User: How can a nanobody grip a small hydrophobic patch surrounded by charges of both signs? That is the problem at this site on peptidase S24 from Sphingomonas.

The target, possibly a single domain of the protein: MGIFHRFRVPAPVSPADARSRLDDLASRDKDASLASLSRMLRRRDGYLATFVRDGAPERLERKDRDLLAAYFRVDPFEFGEARDADAAA

The starting nanobody: EVQLQASGGGLVQAGGSLRLSCAASRSIDDILGMGWYRQAPGKQRELVASIMINGFTKYPDSVKGRFAISRDNAENTVYLQMNSLKPEDTAVYYCNTIVSSGLQFWGQGTQVTVSS

Backbone model:
Amino acid sequence: MGIFHRFRVPAPVSPADARSRLDDLASRDKDASLASLSRMLRRRDGYLATFVRDGAPERLERKDRDLLAAYFRVDPFEFGEARDADAAA
Amino acid sequence: EVQLQASGGGLVQAGGSLRLSCAASRSIDDILGMGWYRQAPGKQRELVASIMINGFTKYPDSVKGRFAISRDNAENTVYLQMNSLKPEDTAVYYCNTIVSSGLQFWGQGTQVTVSS
């Protein structure tokens, strides 16, 4: 599958789909875990596990979403609408 | 308007080394990651190495231990050190940069040819 040039996601996926997508991508990546990716975001180790399992936060902050998307080379909309889309500064 | 320029390719004997570099024609704001990809004739383009803004790196098994991606903080230049080259590494190598908006910038490729 072409990662960066082959797909376009016209709208952000639902919060539930975003959590499922992250969980799937992380589980397939032998170099990362939800804990290590949380550290990549400069968050505590359980941050992404809480997002995936408990839906907290419901939506990722823009900076977190965009860094995860860059790591996995996917469109940021695969991780949903950013929590602070209007306040992303 | 931003152009990435990959360079450093060439012809090398198996077992040899090459160092690729990638520079942008102008400053790129909000860089989140940089990477190198390669594509051989008749094959799909594949990731060779990536480095995140925080230093986190990723390599496929085919190059792990032989290739090293690095970044020059002062010039925002990304490098790919390729050691112990094999004929299977023959391909056009591309660099890219990903920014916070989700946009990706791609460079022109540089040919790497490894003779047996």

Expert: It has to cover the nonpolar surface while giving nearby charges suitable partners. Numbering runs sequentially along each chain rather than by an antibody scheme. Initially, binder L32 in CDR1, M52 and F56 in CDR2, and I98 in CDR3 cover the target's helical patch of M40, L67, A70 and Y71. Binder K58, D61 and K64 form salt bridges with target loop residues D29, K30 and D31, respectively, and framework Y37 hydrogen-bonds to target R73. All structures and outcomes here are computed predictions, untested by experiment.

User: What does F56→I do in CDR2?

Expert: The modelled interface deteriorates sharply. F56 rests against target M40 and Y71, whereas the isoleucine variant cannot be placed reliably. In this setting, the smaller, branched side chain may be unable to replace the broad ring.

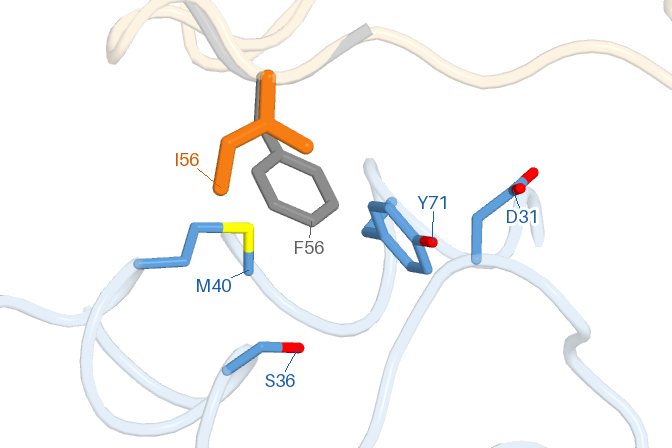
F56→I near target M40 and Y71, with the old side chain gray, the new one orange and target residues blue. These views use one predicted model apiece and draw its polar contacts as dashes; the description keeps to bonds found in a majority of the models.

User: And N54→G/F56→I together?

Expert: This pair is predicted to be strongly deleterious, so the starting design remains the current lead. Besides losing the ring, CDR2 gives up the N54 side chain that hydrogen-bonds to the backbone of target M40. No dependable binding arrangement emerges.

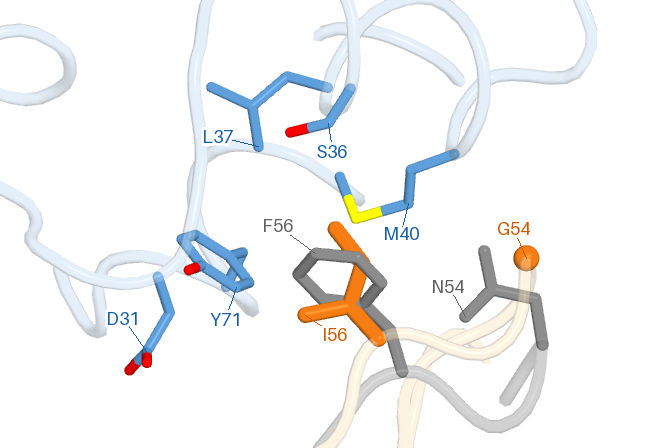
N54→G/F56→I beside target L37, M40 and Y71.

User: What about S101→G in CDR3?

Expert: The modelled interface improves, and this variant becomes the current lead. Serine has no stable contact, but the glycine backbone hydrogen-bonds to target D66, perhaps because glycine permits conformations that other residues disfavor. The nanobody also shifts: its Y37 and I98 lose contact with target R73, and its K58 approaches that like charge.

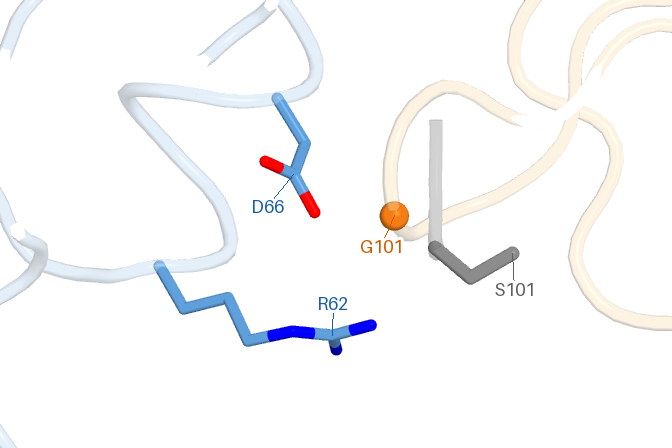
S101→G near target R62 and D66.

User: How does M34→D/I53→E fare?

Expert: It is predicted to improve binding greatly, and both substitutions are kept. In CDR1, D34 makes a backbone hydrogen bond to target R73, where methionine had no lasting contact. In CDR2, E53 lies against target L67, which isoleucine only grazed. Binder Y37 and N96 also gain hydrogen bonds to R73, and binder K58 no longer crowds it. Better accommodation of that arginine plausibly helps, though neither substitution can be credited alone.

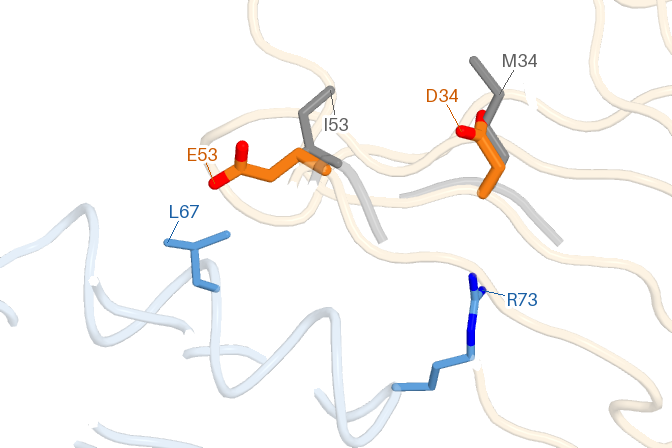
M34→D/I53→E with target L67 and R73.

User: Does D34→E make a difference?

Expert: It is predicted to impair binding, so aspartate stays. Both residues make the same backbone hydrogen bond to target R73, leaving the cost of the extra methylene unexplained by the contacts.

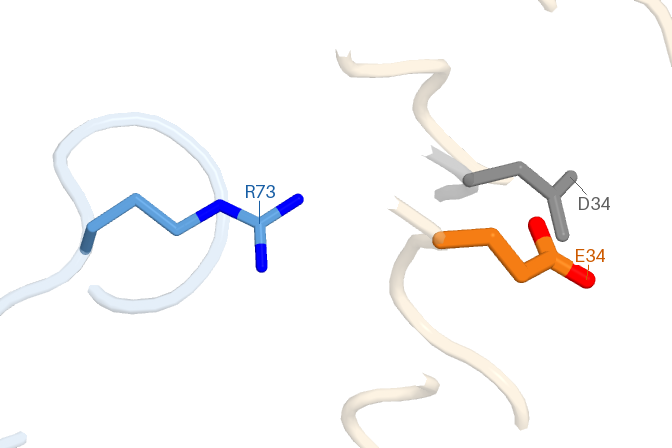
D34→E beside target R73.

User: What happens with D34→P/N54→Q?

Expert: The modelled interface deteriorates. Q54 sits more fully against target M40 than asparagine now does, but proline, which lacks an amide hydrogen and restricts the backbone, loses the bond to target R73. Binder G33 picks up such a bond, while binder E53 leaves target L67. The gains apparently fail to cover the losses.

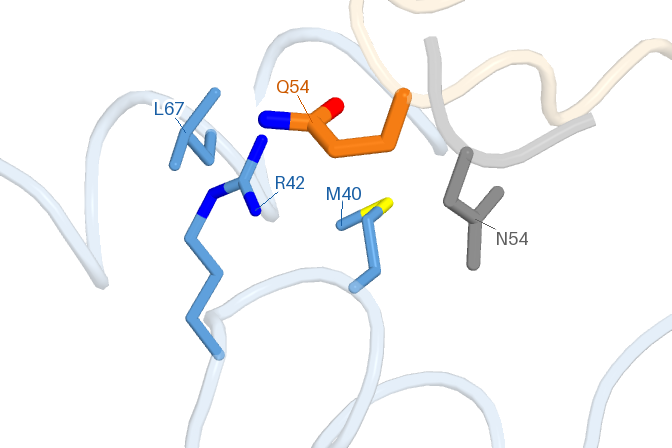
N54→Q among target M40, R42 and L67.

User: And G35→E/N54→W, in CDR1 and CDR2?

Expert: Predicted binding is severely impaired. Both positions previously made only glancing contacts. Now E35 forms a salt bridge with target R6 and leans on R73, while W54 meets target R42. However, the nanobody shifts, and its D34 and Y37 lose their hydrogen bonds to R73, which may outweigh the additions.

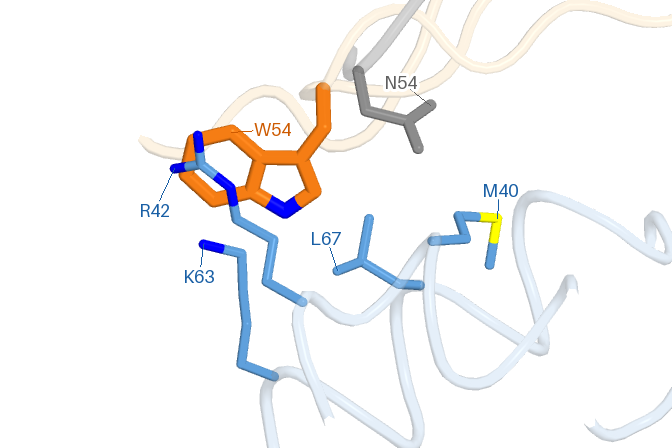
N54→W near target M40, R42, K63 and L67.

User: What does F56→I/V99→I do to the current lead?

Expert: It is predicted to be beneficial, and both substitutions carry forward. By this stage F56 has no persistent target contact, and I56 restores packing against target M40. Position 99 in CDR3 makes no steady contact with either side chain, though an indirect contribution is possible. F56→I was damaging in the starting design, so its effect appears to depend on the surrounding sequence.

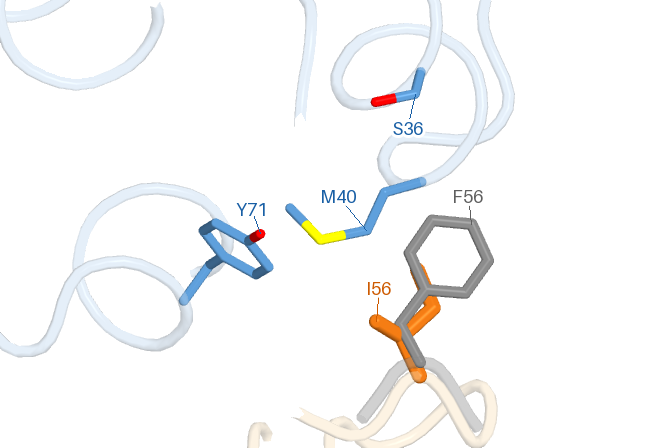
F56→I beside target S36, M40 and Y71.

User: How about M52→I/I56→P/I98→Y/G101→L?

Expert: The modelled interface deteriorates markedly. I52 lacks methionine's contact with target L67, and Y98 trades packing on target R73 for contact with A69 and a hydrogen bond to the V74 backbone. P56 and L101 preserve their predecessors' contacts, but binder L32 loses target A70 and framework L47 loses R73. Poorer packing is a plausible cause, with no single substitution isolated.

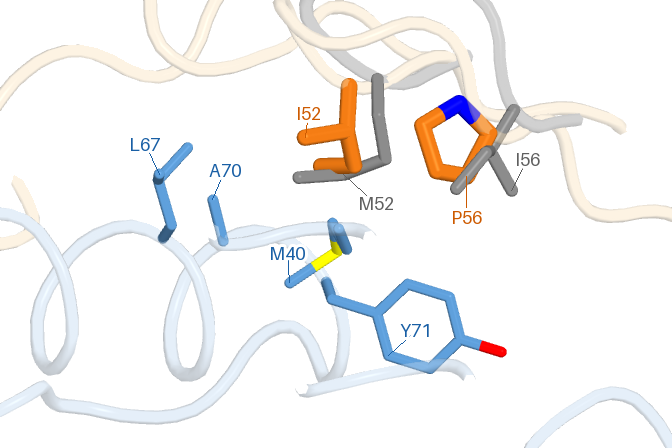
M52→I/I56→P against target M40, L67, A70 and Y71.

User: What is the result of G35→D/N54→D?

Expert: The combination is predicted to be highly deleterious. Replacing marginal contacts, D35 forms a salt bridge with target R73 and D54 settles against target M40. Yet binder D34 and Y37 lose their bonds to R73, and binder M52 loses target L67. As with glutamate, an acid at position 35 may disrupt the existing network around the arginine.

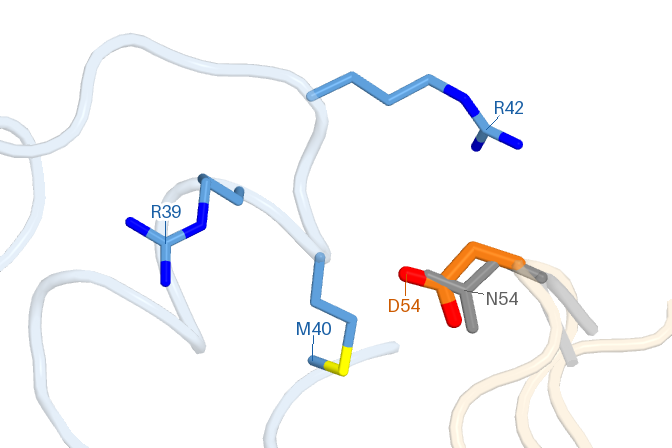
N54→D near target R39, M40 and R42.

User: And M52→L/E53→L/K58→H/G102→H?

Expert: These are predicted to impair binding heavily, and the variant has no reliable placement. The substitutions alter two residues covering the hydrophobic patch and a CDR3 glycine skimming target P76. They also remove K58, whose salt bridge to target D29 a shorter, mostly uncharged histidine would probably not sustain.

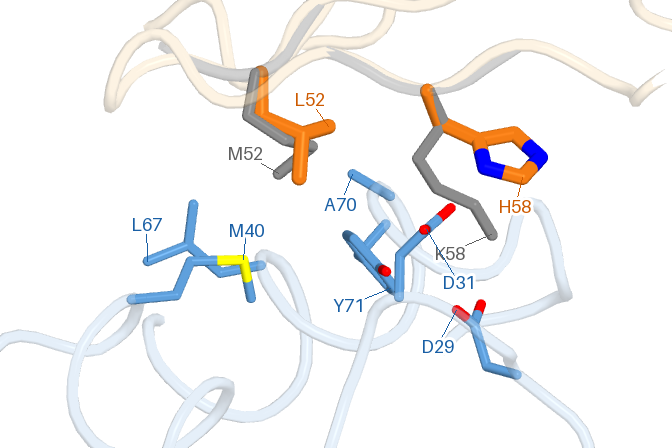
M52→L/K58→H overlaid on the earlier design's pose, with target D29, M40, L67 and Y71.

User: What about D34→T/E53→I/I56→V/G101→S?

Expert: A large deterioration of the modelled interface follows. In the current lead, these positions contact target R73, L67, M40 and D66, respectively, but the variant's orientation is too uncertain to assign contacts. Undoing the favorable glycine at 101 may contribute.

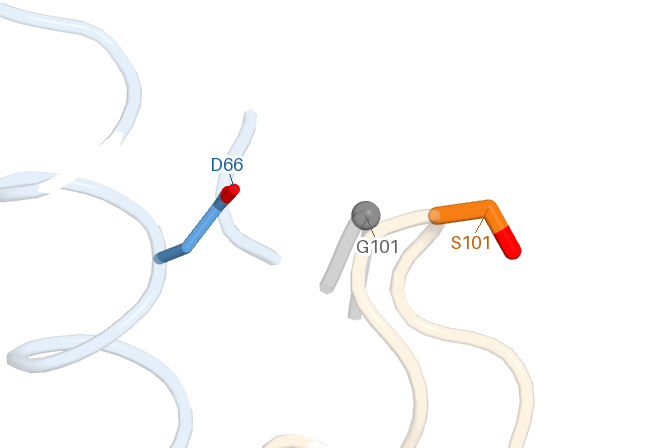
G101→S beside target D66.

User: How does CDR3 respond to G101→F/G102→P?

Expert: The change is predicted to be strongly deleterious. F101 lies against target D66, P76 and F77 but gives up the backbone hydrogen bond to D66, and P102 loses glycine's faint contact with target P76. Backbone freedom may matter more here than added nonpolar surface.

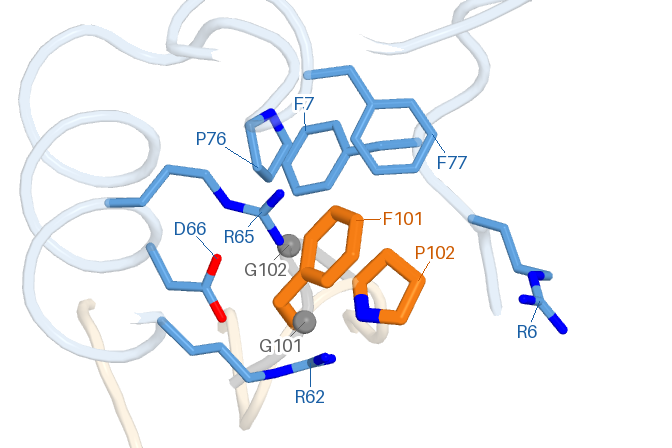
G101→F/G102→P near target D66, P76 and F77.

User: What does I31→V/S100→D do?

Expert: It is predicted to be roughly neutral, and the current lead is unchanged. Neither residue at CDR1 position 31 engages the target consistently. In CDR3, S100 only brushes target D66, and aspartate puts a like charge near it without gaining a positive partner.

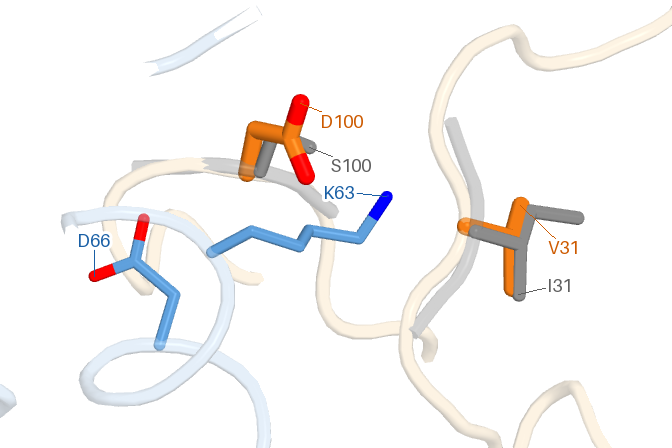
I31→V/S100→D with target K63 and D66.

User: How does D34→Q/N96→Y compare?

Expert: It is predicted to impair binding substantially. Q34 loses the backbone hydrogen bond to target R73, and in CDR3, Y96 merely rests against the arginine that asparagine hydrogen-bonds to. Binder M52 also loses target L67. Packing seems a poor replacement for polar partners around R73.

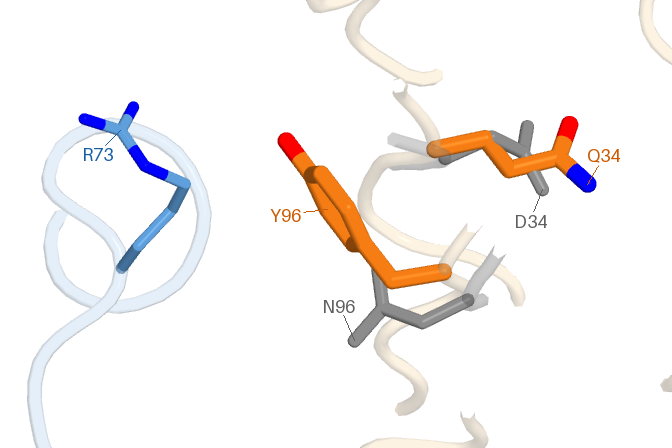
D34→Q/N96→Y around target R73.

User: And D30→G/G33→A/N54→G/S100→D?

Expert: The modelled interface improves, and all four enter the current lead. Where serine only brushes target D66, D100 again sits near that like charge, but this time also forms a salt bridge with target K63. Binder position 30 remains without steady contact, while 33 and 54 touch the target only lightly before and after. Elsewhere, binder L32 gains packing on K63, and binder S50 hydrogen-bonds to target R73. These additions could explain the gain, though individual contributions cannot be separated.

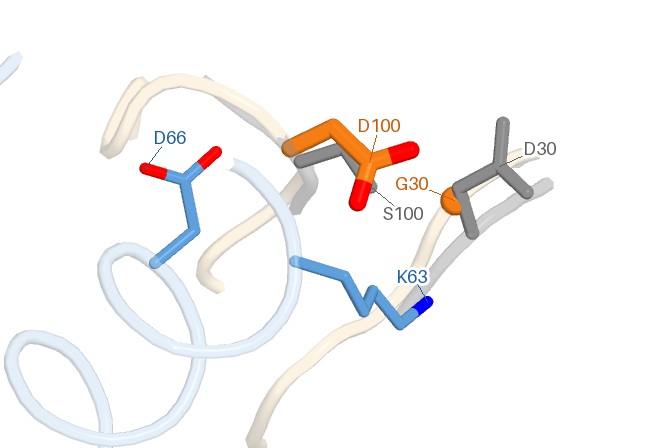
D30→G/S100→D with target K63 and D66.

User: What happens with A33→Y/M52→W/I56→M/I98→Y?

Expert: The modelled interface deteriorates drastically, and the current lead stands. Binder A33 grazes target A70 and R73, while binder M52, I56 and I98 cover the hydrophobic patch. The variant has no trustworthy placement, possibly because three new aromatic rings overcrowd this surface.

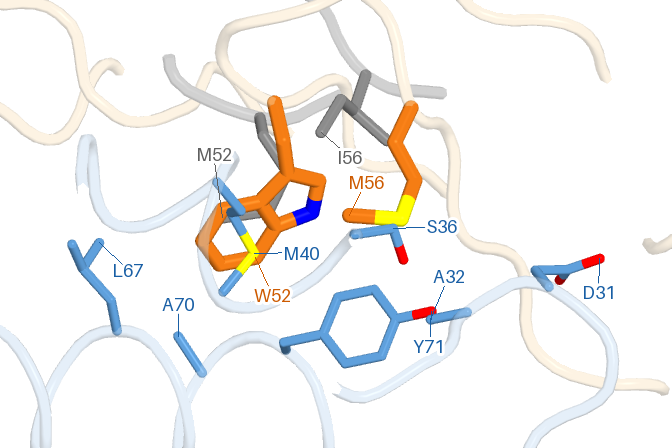
M52→W/I56→M near target M40, L67, A70 and Y71.

User: Which design is best overall, and what does this target want from a binder?

Expert: The best carries D30→G/G33→A/M34→D/I53→E/N54→G/F56→I/V99→I/S100→D/S101→G. Its interface is confidently modelled and predicted to be far better than the starting one.

Its sequence: EVQLQASGGGLVQAGGSLRLSCAASRSIDGILADGWYRQAPGKQRELVASIMEGGITKYPDSVKGRFAISRDNAENTVYLQMNSLKPEDTAVYYCNTIIDGGLQFWGQGTQVTVSS

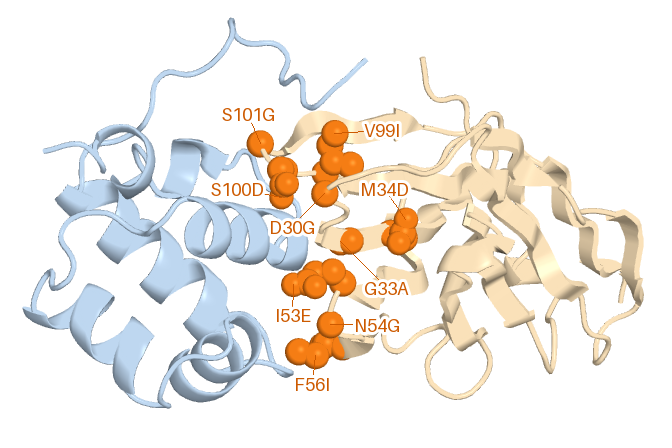
The final complex, with the target pale blue, the binder pale orange and side chains that differ from the start as orange spheres.

The predictions favor medium-sized nonpolar side chains at binder L32, M52, I56 and I98 over target M40, L67, A70 and Y71, with the flexible methionine reaching all four and binder E53 also leaning on L67. Target R73 is best served by hydrogen bonds from binder Y37, S50, N96 and the D34 backbone. Around the edge, complementary charges at binder K58, D61, K64 and D100 pair with target D29, K30, D31 and K63, respectively. Glycine is preferred at binder 101, where the backbone meets target D66.

The predictions disfavor replacing binder D34, even with glutamate. Judging from combined substitutions, they also argue against acids at binder 35, bulky or rigid residues at 101 and 102, and extra aromatic rings over the patch. A new contact seldom appears to be worth breaking up the hydrogen-bond network around target R73.